Side-chain swaps in an antibody Fv against a YcfA family protein

The target is a YcfA family protein from Bacteria candidate phyla: MPKPYPLRLLLRILKSKGFFFVSQTGSHAKYRKESTMTLTVIVPIHEKEITYGTFRSIVRQANLTKEDFNKK

The starting Fv, with its heavy chain (HC) and light chain (LC) each numbered sequentially: VH: EVQLVESGGGLVQPGRSLRLSCTASGFTLSDYIMSWVRQAPGKGLEWVAEINEFKGEIHTEYAESVKGRFTISRDDSKSIVYLQMNSLRTEDTALYYCTREHFGYRSSGGGDDDDLFVWGKGTTVTVSS VL: DIQMTQSPSSVSASVGDRVTITCRASQSVYNNLNWYQQKPGKAPKLLIYAASRLQSGVPSRFSGSGSGTDFTLTISSLQPEDFASYFCQQLKDLPYTFGGGTKVEME

All structures and binding effects here are computed rather than measured.

Step 1. Which direction does binding move with glutamine in place of HC His59?

Prediction: Nowhere; it stays about flat. In CDR-H2, the histidine rests against the target's Pro2, whereas glutamine only grazes target Lys3. HC Asn52 gains a hydrogen bond to target Lys66, which may offset the lost packing. The starting design remains the baseline, the best design so far.

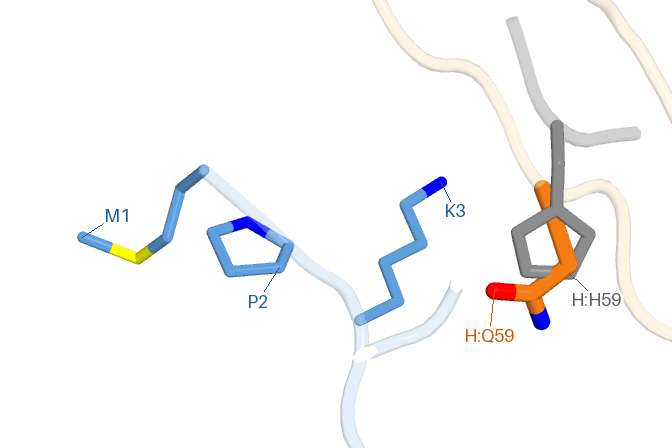
Glutamine in place of HC His59 near target Met1, Pro2 and Lys3, with the old side chain gray, the new one orange and target residues blue. Dashes in these pictures mark polar contacts in a single prediction; the text follows the consensus of the predictions, so the two can differ.

Step 2. Is binding lower or higher with glutamate in place of HC Tyr105 and glutamine in place of LC Asp93?

Prediction: Far lower. In the baseline, HC Tyr105 in CDR-H3 lies against target Arg60, while LC Asp93 in CDR-L3 skims target Thr51, Gly53 and Thr54. The variant cannot be placed reliably on the target, so its contacts are unknown and neither swap can take the blame alone. Both are dropped.

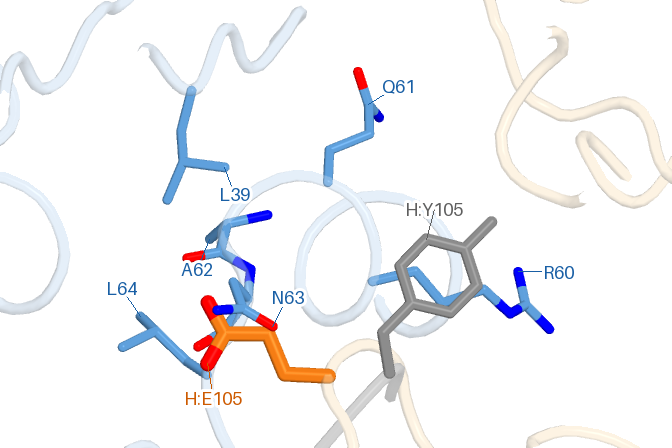
Glutamate in place of HC Tyr105, overlaid on the baseline pose near target Leu39 and Arg60 through Leu64.

Step 3. Should the variant with phenylalanine in place of LC Leu94 bind worse than the baseline?

Prediction: No, it should bind better. The leucine in CDR-L3 has no lasting contact with the target, but phenylalanine reaches Tyr52 and Gly53 on a target helix. Glycine leaves the helix backbone exposed, which probably suits a broad, flat ring. Nearby, LC Tyr96 shifts its hydrogen bond from target Arg56 to Arg60, and the backbone of HC Phe103 gains one to Arg56. The swap joins the baseline.

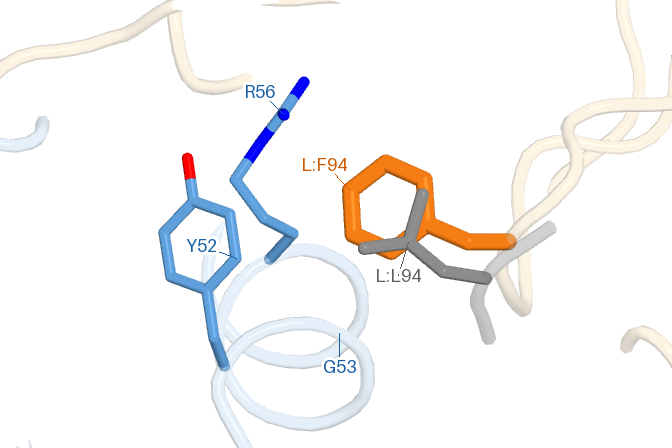
Phenylalanine in place of LC Leu94, with target Tyr52, Gly53 and Arg56.

Step 4. What's the binding verdict on tyrosine in place of HC Glu53?

Prediction: Indifferent, with no real change. This CDR-H2 position hydrogen-bonds to target Lys66 through the backbone both before and after, which may explain why so different a side chain is tolerated. Some contacts elsewhere fall away, including that of HC Phe54 with target Tyr5, at no evident cost. The baseline stays.

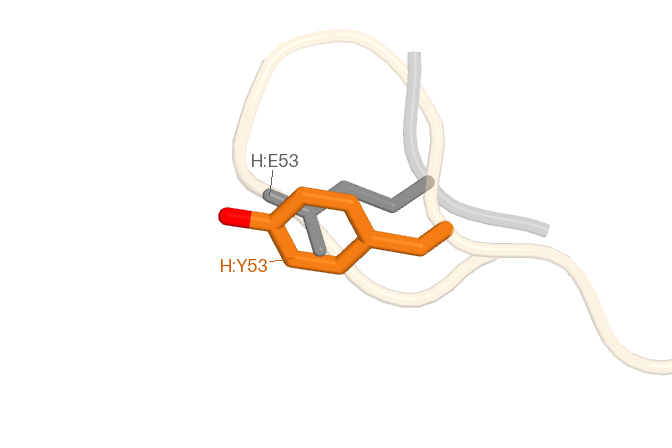
Tyrosine in place of HC Glu53, with no target residue near enough to be drawn.

Step 5. Is binding preserved with tyrosine in place of HC Phe103?

Prediction: No, it's reduced. Either ring at this CDR-H3 position nestles among target Tyr52, Phe55, Arg56, Val59 and Lys66. Tyrosine adds only a hydroxyl, but a polar group is probably costly to bury in such largely nonpolar packing. The backbone hydrogen bond to target Arg56 also disappears, as does the bond from LC Tyr96 to target Arg60. Phenylalanine stays.

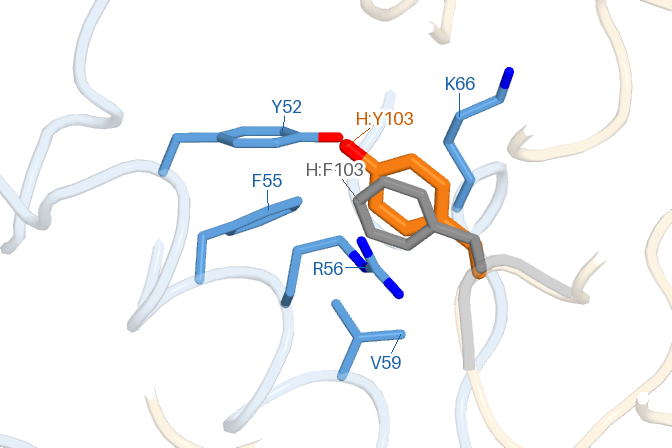
Tyrosine in place of HC Phe103, among target Tyr52, Phe55, Arg56, Val59 and Lys66.

Step 6. Which way does binding move with glutamate in place of LC Tyr96?

Prediction: Downward. The CDR-L3 tyrosine both leans on target Arg60 and hydrogen-bonds to it. Glutamate forms a salt bridge with target Arg56 instead, and LC Leu91 loses its hold on Arg60, although CDR-H3 gains backbone bonds there. Since HC Glu50 and HC Glu101 pair with Arg56 from the start, another acid plausibly adds too little to repay the loss of the ring. The swap is dropped.

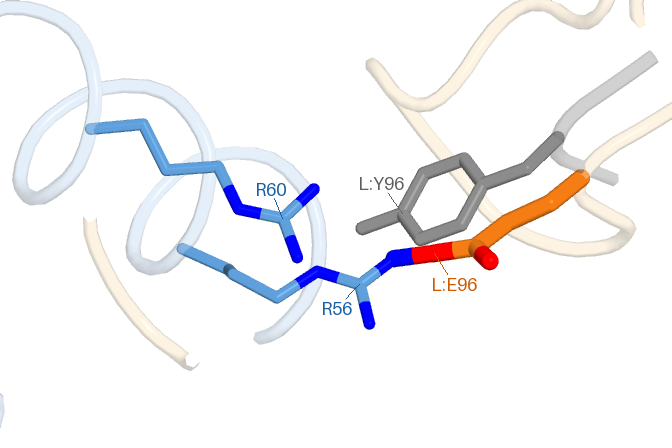
Glutamate in place of LC Tyr96, with target Arg56 and Arg60.

Step 7. Is binding lower or higher with tyrosine in place of LC Leu91?

Prediction: Much lower. This CDR-L3 leucine sits against target Arg60 and makes a backbone hydrogen bond to it. The tyrosine variant yields no trustworthy model of the complex. A larger, rigid ring may crowd the arginine, but there are no contacts to confirm that. Leucine stays.

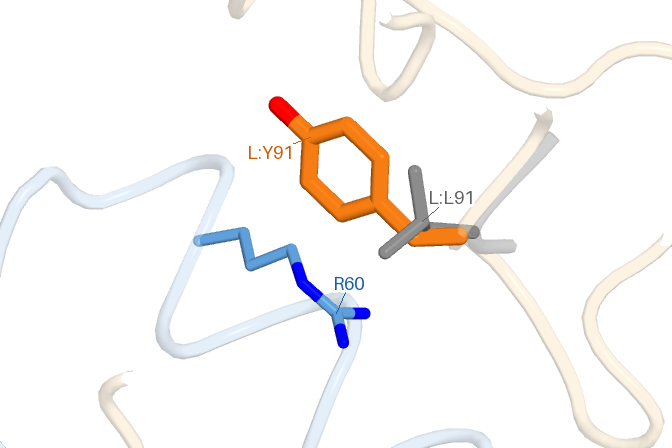
Tyrosine in place of LC Leu91, overlaid on the baseline pose beside target Arg60.

Step 8. Should aspartate in place of HC Tyr105 make the Fv bind worse than the baseline?

Prediction: Yes, worse. The CDR-H3 ring no longer covers target Arg60. Aspartate instead touches target Asn63 and forms a backbone-to-backbone hydrogen bond with Leu64, while HC Phe103 loses its backbone bond to target Arg56. The short acid makes no salt bridge with Arg60, which suggests that a ring lying along the arginine is worth more here than an opposite charge. The baseline is unchanged.

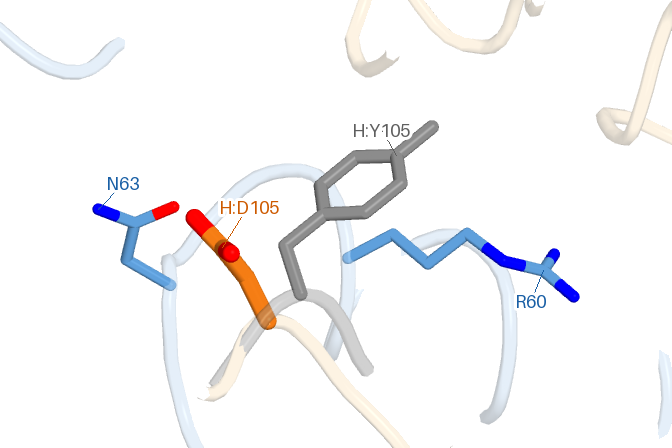
Aspartate in place of HC Tyr105, with target Arg60 and Asn63.

Step 9. What's the verdict on lysine in place of HC Glu53 together with glutamate in place of HC Lys55?

Prediction: Favorable, with stronger binding. The two CDR-H2 charges trade places. HC Lys53 gives up the backbone bond to target Lys66 and only brushes it. Where HC Lys55 rested on target Asn70, HC Glu55 forms a salt bridge with target Lys72. HC Phe103 also shifts, leaving target Tyr52 and gaining Thr65 and Phe69. Better charge matching or that repacking may explain the gain, but neither swap is tested alone. Both enter the baseline.

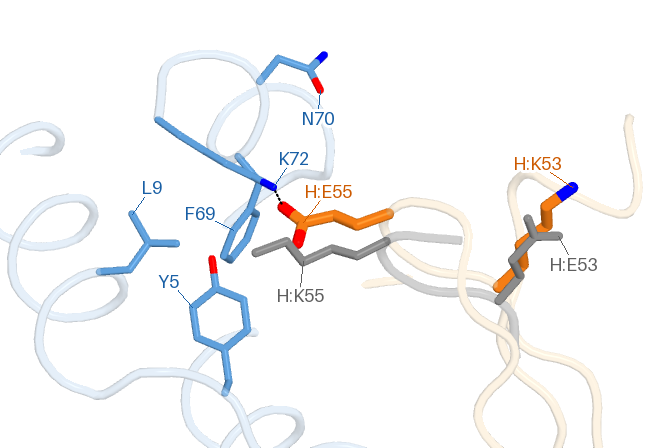
Glutamate in place of HC Lys55 and lysine in place of HC Glu53, with target Tyr5, Leu9, Phe69, Asn70 and Lys72.

Step 10. Is binding preserved with leucine in place of LC Asn32?

Prediction: Preserved and improved. The CDR-L1 asparagine hydrogen-bonds to target Ser57, while leucine fits against Ser57, Arg60 and Gln61 along the helix. LC Tyr30 now reaches target Gln61 as well. The wider packing seems to outweigh a hydrogen bond that water could also supply. The gain comes even though HC Glu55 loses its salt bridge to target Lys72. Leucine is carried forward.

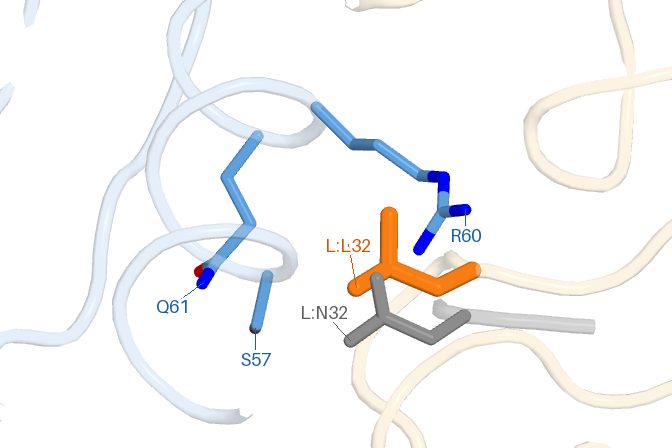
Leucine in place of LC Asn32, with target Ser57, Arg60 and Gln61.

Step 11. Which direction does binding move with leucine in place of HC Phe103 and phenylalanine in place of HC Tyr105?

Prediction: Downward. In CDR-H3, HC Phe103 contacts target Phe55, Val59, Thr65, Lys66 and Phe69, of which leucine keeps only Lys66. The ring at HC 105 leaves target Arg60 for Met37 and Asn63, with a backbone bond to the latter, and HC Arg106 lets go of target Asn63 and Thr65. An underfilled hydrophobic patch and a less covered arginine are both plausible causes, and the paired swaps cannot separate them. Neither is kept.

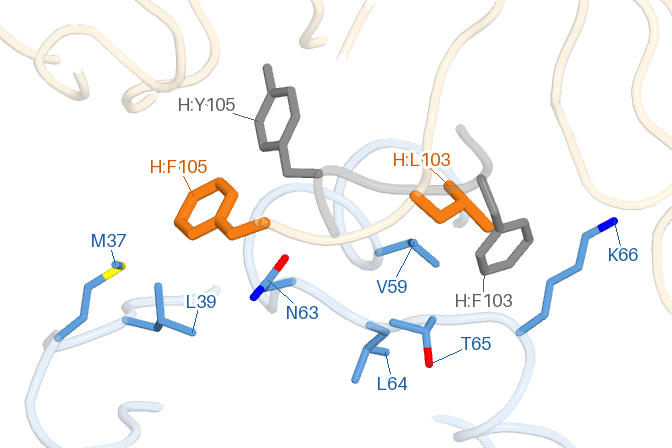
Leucine in place of HC Phe103 and phenylalanine in place of HC Tyr105, with target Met37, Leu39, Val59 and Asn63 through Lys66.

Step 12. Is binding lower or higher with threonine in place of HC Ile33?

Prediction: Neither; essentially the same. The CDR-H1 isoleucine presses against target Arg56, and threonine, similarly branched but polar, hydrogen-bonds to it. Elsewhere, HC Phe103 regains its backbone bond to Arg56, while HC Glu50 loses a bond to target Tyr52. The gains and losses appear to cancel, and the baseline keeps isoleucine.

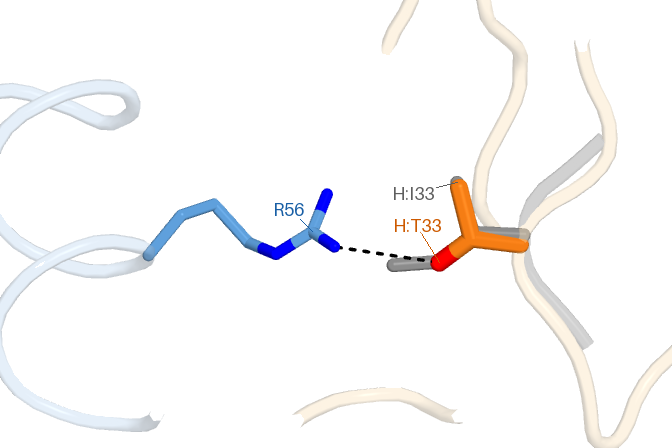
Threonine in place of HC Ile33, beside target Arg56.

Step 13. Should the variant with aspartate in place of LC Tyr30 and lysine in place of LC Arg53 bind worse than the baseline?

Prediction: Yes, it should bind worse. The CDR-L1 tyrosine spans target Ile42 and Gln61, whereas aspartate offers only a hydrogen bond to Gln61. In CDR-L2, arginine lies against target Met37, which lysine scarcely reaches. Both swaps reduce contact with nonpolar side chains, so either could be responsible. A new backbone bond from LC Lys92 to target Ser57 apparently does not compensate, and both swaps are dropped.

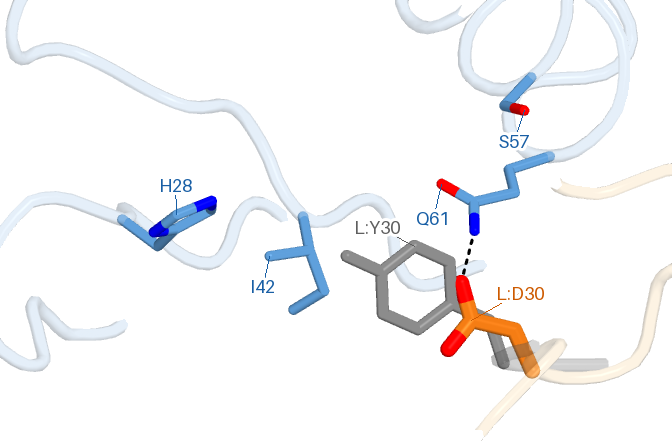
Aspartate in place of LC Tyr30, with target His28, Ile42, Ser57 and Gln61.

Step 14. What's the binding verdict on tryptophan in place of HC Asn52?

Prediction: Unfavorable, with far weaker binding. The small CDR-H2 asparagine hydrogen-bonds to target Tyr52. With tryptophan, no dependable bound arrangement emerges, so the idea that its bulk has no room here remains an inference. Asparagine stays.

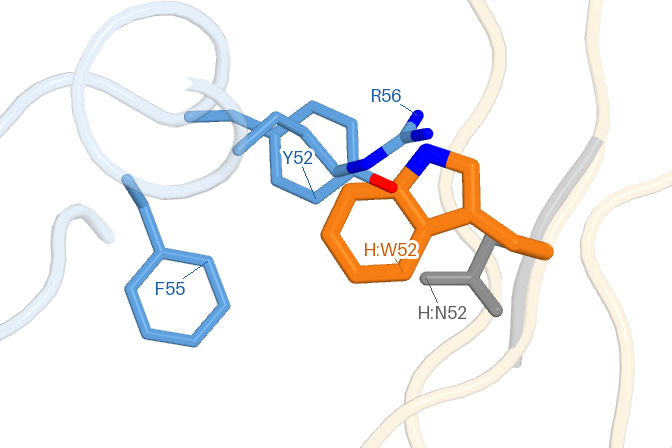
Tryptophan in place of HC Asn52, overlaid on the baseline pose near target Tyr52, Phe55 and Arg56.

Step 15. Is binding preserved with phenylalanine in place of LC Leu32?

Prediction: No, it's sharply reduced. The ring in CDR-L1 still meets target Ser57 and Gln61 but lacks leucine's contact with Arg60. LC Tyr96 also stops resting on Arg60, and LC Arg53 parts from target Met37. As leucine outranks both asparagine and phenylalanine, the site seems to suit a nonpolar side chain of moderate size. Leucine stays.

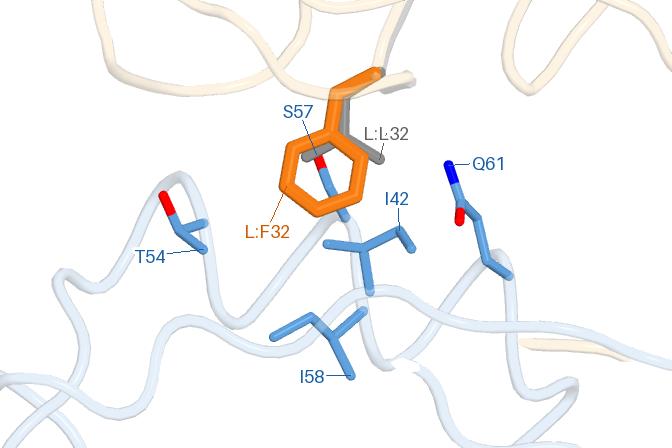
Phenylalanine in place of LC Leu32, with the baseline overlaid on the new pose near target Ile42, Thr54, Ser57, Ile58 and Gln61.

The best design overall is the baseline from step 10, carrying HC Lys53, HC Glu55, LC Leu32 and LC Phe94. It is predicted to bind far better than the start, and its interface is modelled with confidence.

Its sequence is: VH: EVQLVESGGGLVQPGRSLRLSCTASGFTLSDYIMSWVRQAPGKGLEWVAEINKFEGEIHTEYAESVKGRFTISRDDSKSIVYLQMNSLRTEDTALYYCTREHFGYRSSGGGDDDDLFVWGKGTTVTVSS VL: DIQMTQSPSSVSASVGDRVTITCRASQSVYNLLNWYQQKPGKAPKLLIYAASRLQSGVPSRFSGSGSGTDFTLTISSLQPEDFASYFCQQLKDFPYTFGGGTKVEME

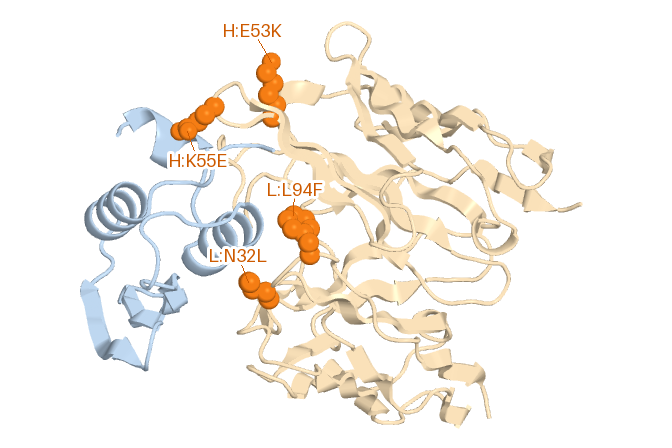
The whole final complex, with the target pale blue, the binder pale orange and the side chains that differ from the start as orange spheres.

The predictions favor a binder that surrounds the target's helical Arg56 and Arg60 with both charge and packing. HC Glu50 and HC Glu101 supply the salt bridges, while HC Tyr105, LC Leu91 and LC Tyr96 enclose Arg60, joined by a medium-sized nonpolar residue at LC 32. Phenylalanine is favored at HC 103, against target Phe55, Val59 and Phe69, and at LC 94, over target Tyr52 and Gly53. In CDR-H2, the preference is for a small hydrogen-bonding residue at HC 52 and for HC Lys53 together with HC Glu55. LC Tyr30 and LC Arg53, tested only as a pair, are best left covering target Ile42 and Met37. HC 33 tolerates threonine, and HC 59 glutamine.

The predictions weigh most heavily against bulky rings at HC 52, LC 32 and LC 91. They also disfavor a hydroxyl on the ring at HC 103, and acids in place of the tyrosines at HC 105 and LC 96, even with the target's arginines so close.